# Fitting an antibody to a Rap1a domain

The site on this Rap1a immunity protein domain-containing protein from Aestuariivirga posed a mixed chemical problem. Its helices interspersed nonpolar and polar side chains, while an adjoining loop presented methionine, tryptophan, lysine and exposed backbone.

Target: MIRTSRLLSAALFALAGLAPLPASAGTVTGQQLLSLCTANMWGKGHATEAAECMGYVIGVSDTFNCIESDHGFTWDSGRGVSQPAMVASVVQWLQNHPEALQFEAHRVVGAALQAAFPCK

Starting antibody Fv: VH: EVQLVESGGGLVQPGGSLRLSCVASGFPFRVYNMNWVRQAPGKGLEWLSYINHNGDKIYYADSVKGRFTISRDNAKNSMYLQMNSLRAEDTAVYYCVRGSFLIVSAGQFIIMDSWGQGTLVTVSS VL: DIVMTQSPLSLPVTPGEPASISCRSSQSLLFFFFNNLDWYLQKPGQSPQLLIYLASNRASGVPDRFSGSGSGTDFTLKISRVEAEDVGVYYCMQRYEGVTFGQGTRLEIK

Predicted starting complex, target first:
Amino acid sequence: MIRTSRLLSAALFALAGLAPLPASAGTVTGQQLLSLCTANMWGKGHATEAAECMGYVIGVSDTFNCIESDHGFTWDSGRGVSQPAMVASVVQWLQNHPEALQFEAHRVVGAALQAAFPCK
Amino acid sequence: EVQLVESGGGLVQPGGSLRLSCVASGFPFRVYNMNWVRQAPGKGLEWLSYINHNGDKIYYADSVKGRFTISRDNAKNSMYLQMNSLRAEDTAVYYCVRGSFLIVSAGQFIIMDSWGQGTLVTVSS
Amino acid sequence: DIVMTQSPLSLPVTPGEPASISCRSSQSLLFFFFNNLDWYLQKPGQSPQLLIYLASNRASGVPDRFSGSGSGTDFTLKISRVEAEDVGVYYCMQRYEGVTFGQGTRLEIK
């Protein structure tokens, strides 16, 4: 009788371990992107947020260039721009356009890269 | 011109409370992360607390955790420090400090680049 | 907490001569290629000002006579030619885990 309670506890832990992560259907906002990109206050701390910021910016930047626009934005992807410089342009653009915190983050990336790295 | 002006310092008895204010101007405050730092008379600097741009990430030094509460009001370009259960060792000049995003050849980082003039808090019988 | 130890705590210098300030941390501040160590100057009667960030990068408007070096646990701030305006207290600060300042080094003209 006592051993059956241990098996039930193991089964409950196994079921909890199989639970799916919550699905997200929301669009990343300029506010959320700014929070990710400026979270790295401490060198050991916030590596996950820094990686999410970089991955988002790079991912959006790969969708457009001087030939293929995205929502009317273009940027000079052939200029040899570093990944940190791309993130910096996004943060600086948001800090110069605080009204854009409510915008979809992919539009922010588009506007920032176009402003910092315009096509010829 | 970046300006940070602290106020609300003064003389208070041990166990008392005080609320410090910092009013920012010359930059879009609501997209910058902020800090409080203090300096006891004739002593060194001690970091106290951090609040991110929208107020959803907050950190405290162990020396003040549970007694001090940082907050911000972006509509008023202001940051606050509520100080409760004050002790003699809390006697210090309190600085409002802006966290800025900075690019270097090796990456991006947040630095504390702009400091207010400070406000003096004296905790004494 | 990470303990930051500065030496010397008092540094009298003749104008025009070099100065060197040491800062040691109780653990490595290196995260990947970045040393999470900044230097501040507090001139008499003023608020602290950022001088050097990430061990070796001069902040905007800082003269090139200031240089930072070091890695891991040992860091140095050097002034190649001390000027009267350099008088004040120099602090190192770690931001690897939390934030901690050194005790300060008082630079004075002798």

HC and LC denote the antibody's heavy and light chains, and numbering is sequential along each chain. All structures were modeled, so every binding effect is a prediction rather than a measurement. Each candidate was made from the parent, the best design so far, and its mutations were kept only if it became the new parent.

## The helical face and the lysine loop

When H to F at HC position 53 and G to P at LC position 98 were introduced, predicted binding improved, and this candidate became the parent. HC F53 gave up histidine's hydrogen bonds to target S35 but lay against target Q31, L34 and S35. LC P98 rested on target W42, which glycine had only grazed, and HC I110 gained a backbone hydrogen bond with target N40. Better packing at either mutated position could explain the gain.

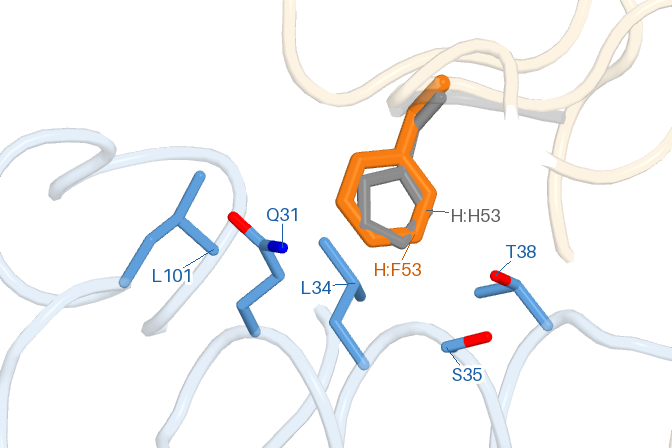
H to F at HC position 53, with the old side chain gray, the new one orange, and target residues including Q31, L34 and S35 blue. Here and below, any dashes link polar atoms that lie close in one sampled model; only those that persist from model to model count as bonds in the text.

F to T at HC position 53, with F to N at LC position 31, seemed to hurt modeled binding. HC T53 hydrogen-bonded to target Q31 and S35, and LC N31 to the backbone of target G43, while HC I110 lost its backbone bond. The new polar contacts apparently did not repay the loss of aromatic surface.

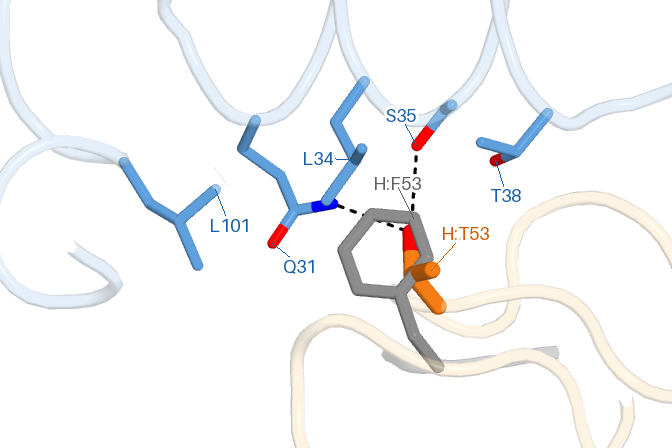
F to T at HC position 53, beside target Q31, L34 and S35.

For E to M at LC position 97, the predicted consequence was a large loss of binding. Glutamate had formed a salt bridge with target K44, which neutral methionine cannot do. The candidate could not be placed reliably on the target, suggesting that this charge pair anchored the complex.

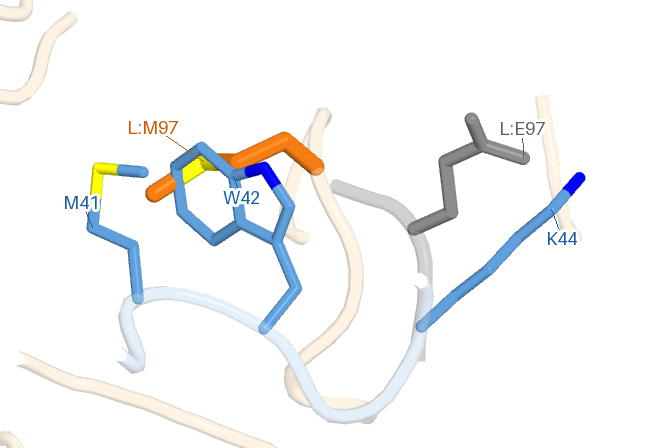
E to M at LC position 97, overlaid on the parent's pose near target M41, W42 and K44.

The candidate with F to V at HC position 53 and V to L at LC position 99 was predicted to bind about as strongly as the parent, which was retained. HC V53 still touched target L34 and S35, though not Q31, and LC L99 met target W42 as valine had. Because valine resembles threonine in size, nonpolar character may have mattered more than bulk at HC position 53, although the accompanying mutations clouded the comparison.

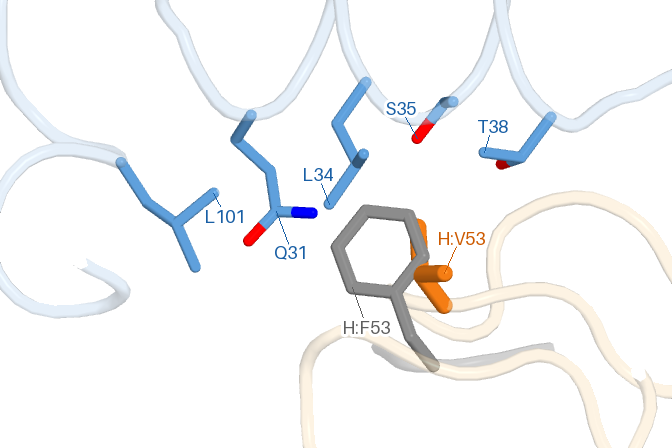
F to V at HC position 53, beside target Q31, L34 and S35.

## Around the target's proline and tryptophan

When P to R at HC position 28 and Y to F at HC position 59 were introduced, predicted binding held steady, and the parent stayed. HC R28 reached target N96 and P98, where proline had made only glancing contact. The ring at HC position 59 remained on target W42, exchanging target M41 for H46.

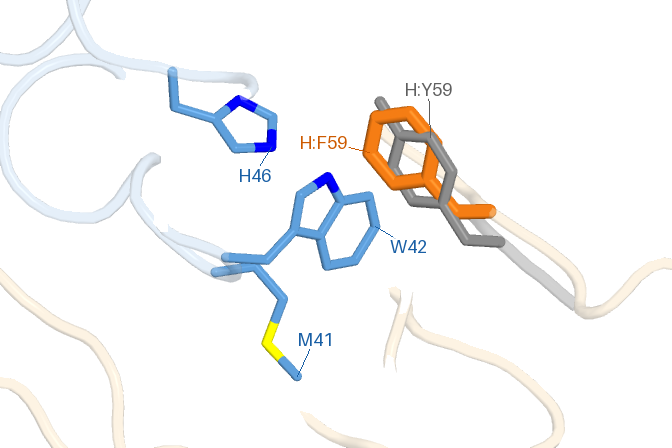
Y to F at HC position 59, beside target M41, W42 and H46.

I to N at HC position 110, with P to M at LC position 98, appeared to damage computed binding severely. In the parent, HC I110 had covered target T38 and N40, and LC P98 had met target W42. No dependable arrangement emerged for the candidate, so neither mutation could be singled out.

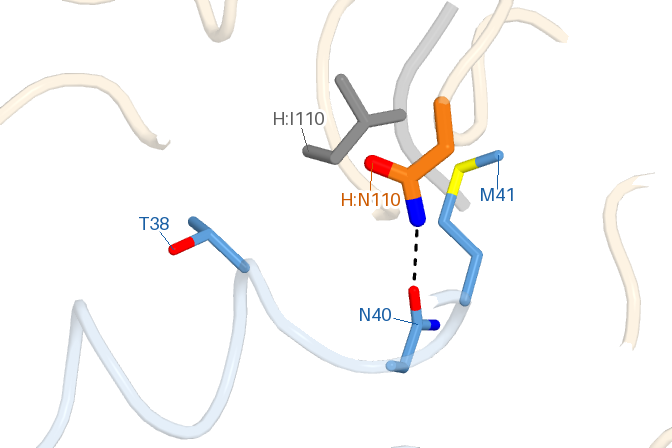
I to N at HC position 110, beside target T38, N40 and M41.

For R to L at HC position 30 and F to N at HC position 109, the predicted result was a large loss. HC R30 had hydrogen-bonded to the backbone of target P98, which a leucine side chain cannot do. HC F109 had scarcely reached target N40 but may have supported its own loop. The candidate's placement was too uncertain to settle the cause.

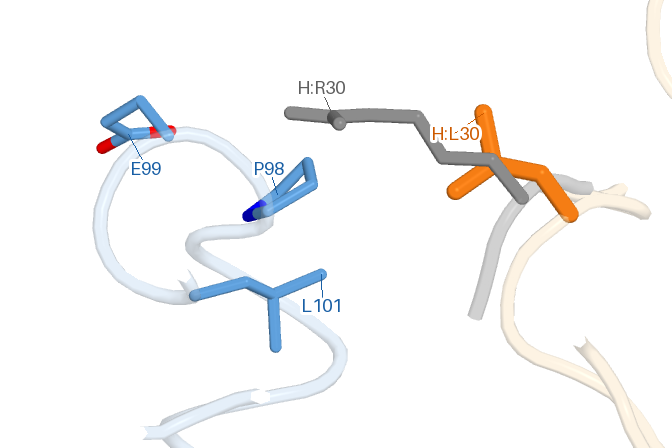
R to L at HC position 30, beside target P98, E99 and L101.

## The light chain edge

The candidate with F to D at LC position 32 was predicted to bind more strongly than the parent and replaced it. Neither side chain made sustained contact with the target, so the contacts did not explain the gain.

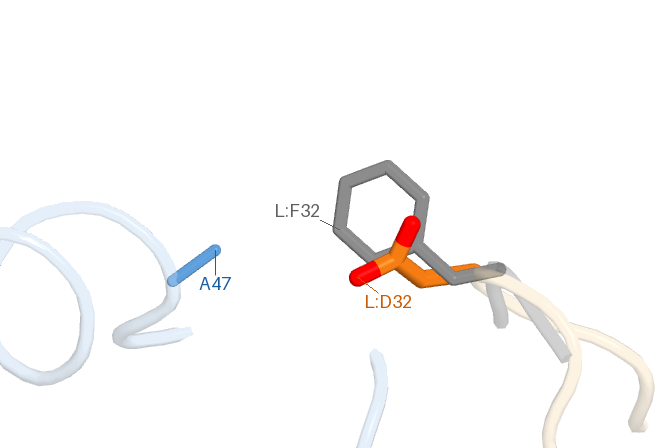
F to D at LC position 32, shown with target A47.

When Y to D at LC position 96 was introduced, predicted binding declined. Tyrosine had lain against target K44, their backbones joined by a hydrogen bond, whereas aspartate only brushed target W42, G43 and K44. Even beside a lysine, negative charge was apparently no substitute for the ring's packing.

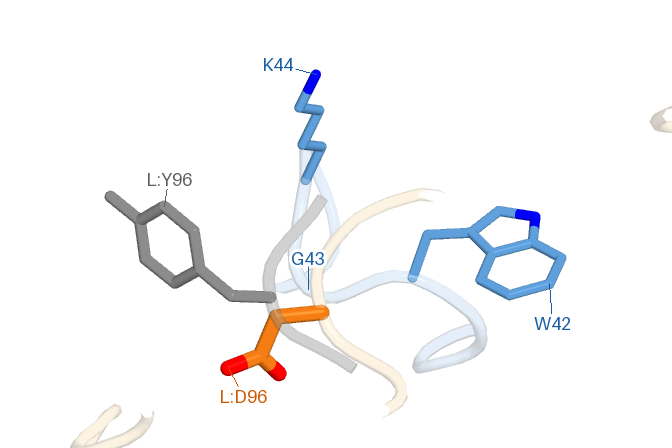
Y to D at LC position 96, beside target W42, G43 and K44.

## Side chains along the helices and loop

V to I at HC position 31, with N to F at HC position 54, seemed to weaken modeled binding greatly. HC I31 kept valine's neighbors, target L34, Q95, P98 and L101, but lost its backbone hydrogen bond to Q95, and HC Y32 also left that residue. HC F54 touched target Q31 as asparagine had. Extra bulk at either position may have disturbed a close fit.

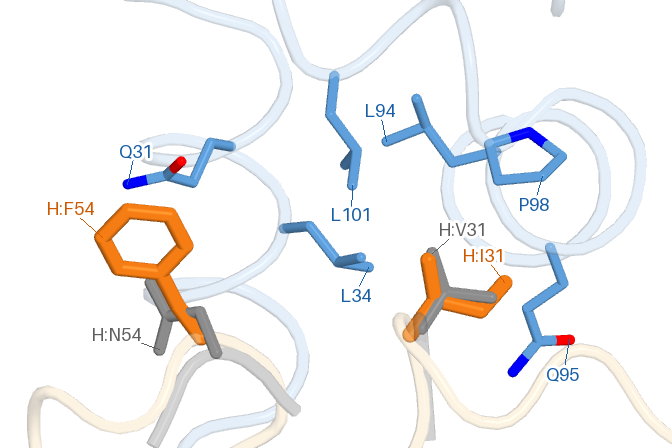
V to I at HC position 31 and N to F at HC position 54, near target Q31, L34, Q95 and P98.

For F to I at LC position 31 and Y to Q at LC position 96, the computed consequence was a steep loss of binding. The rings had contacted target G43 and K44, respectively, and neither replacement engaged the target steadily. HC Q108 and I110 also lost hydrogen bonds, suggesting that the disturbance spread across the interface.

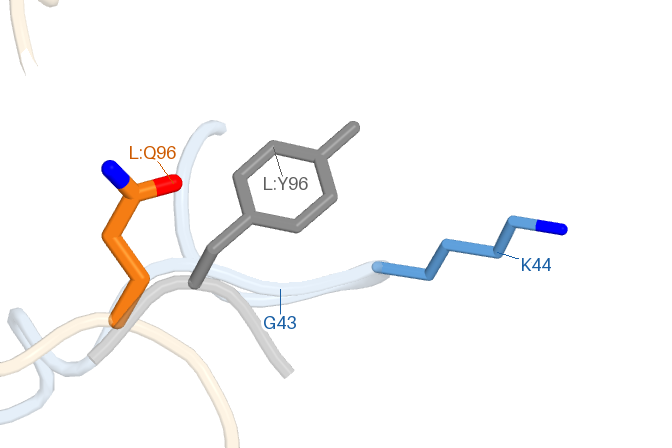
Y to Q at LC position 96, beside target G43 and K44.

The candidate with R to Y at HC position 30 and K to Y at HC position 57 was predicted to bind less strongly than the parent. HC Y30 lay against target P98 and L101, and HC Y57 against target A39, H46 and E49. This packing probably failed to compensate for arginine's hydrogen bond to target P98 and lysine's salt bridge with target E49.

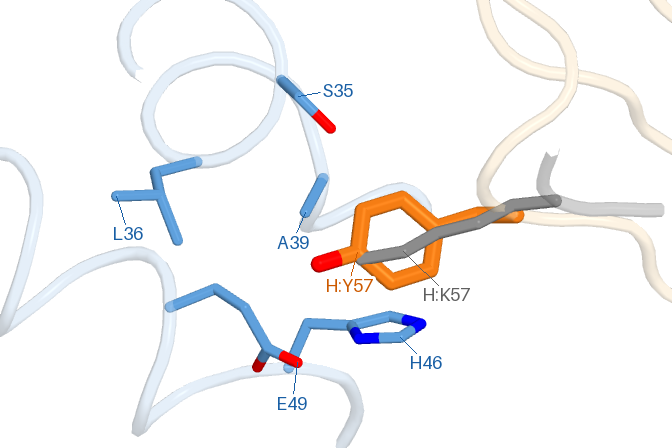
K to Y at HC position 57, beside target A39, H46 and E49.

When Y to V at HC position 50 was introduced, predicted binding fell. Valine preserved tyrosine's contact with target M41 and added W42, so the contacts offered no clear explanation. The smaller side chain may have filled the space less well.

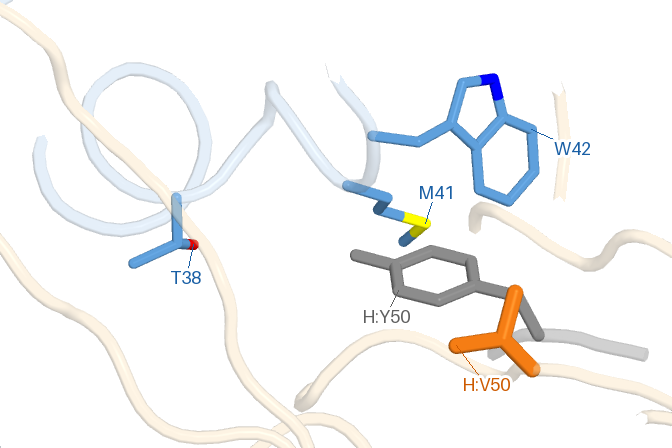
Y to V at HC position 50, beside target T38, M41 and W42.

L to I at HC position 102, with A to Y at HC position 106, seemed to help modeled binding, and both were kept. HC position 102 had no lasting target contact before or after. Alanine had only skimmed target M54 and P84, whereas HC Y106 settled against both and target Q83, although HC I103 lost contact with target A88. The ring was the likelier contributor, but it was never tested alone.

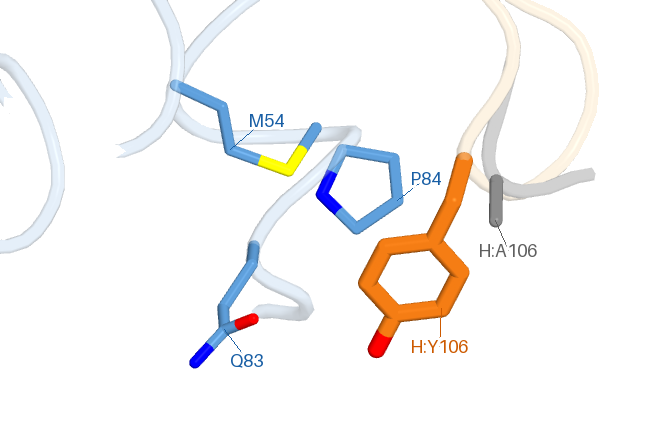
A to Y at HC position 106, beside target M54, Q83 and P84.

## The assembled interface

That candidate was the best overall and was predicted to bind far better than the starting antibody. It had acquired HC F53, I102 and Y106, and LC D32 and P98.

Final design: VH: EVQLVESGGGLVQPGGSLRLSCVASGFPFRVYNMNWVRQAPGKGLEWLSYINFNGDKIYYADSVKGRFTISRDNAKNSMYLQMNSLRAEDTAVYYCVRGSFIIVSYGQFIIMDSWGQGTLVTVSS VL: DIVMTQSPLSLPVTPGEPASISCRSSQSLLFDFFNNLDWYLQKPGQSPQLLIYLASNRASGVPDRFSGSGSGTDFTLKISRVEAEDVGVYYCMQRYEPVTFGQGTRLEIK

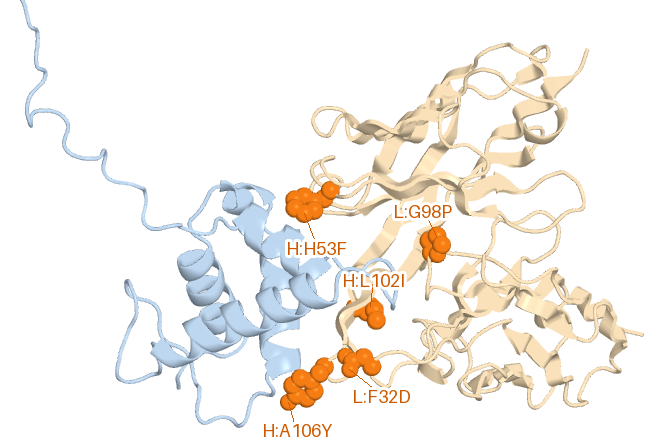
The final complex, with the target pale blue, the antibody pale orange, and side chains that differ from the start as orange spheres.

At the target's loop, the predictions favored an acidic LC E97 and an aromatic LC Y96 against target K44, and a large HC Y50 against target M41. Paired mutations gave less direct support to LC F31 on target G43, LC P98 on target W42 and a nonpolar HC I110 on target T38. Along the helices, with the same caveat, they favored a compact HC V31, a nonpolar HC position 53, an aromatic HC position 106, and basic HC R30 and K57. The predictions argued against crowding HC positions 31 and 54 together, replacing well-packed rings with small polar groups, or trading salt bridges for bulk.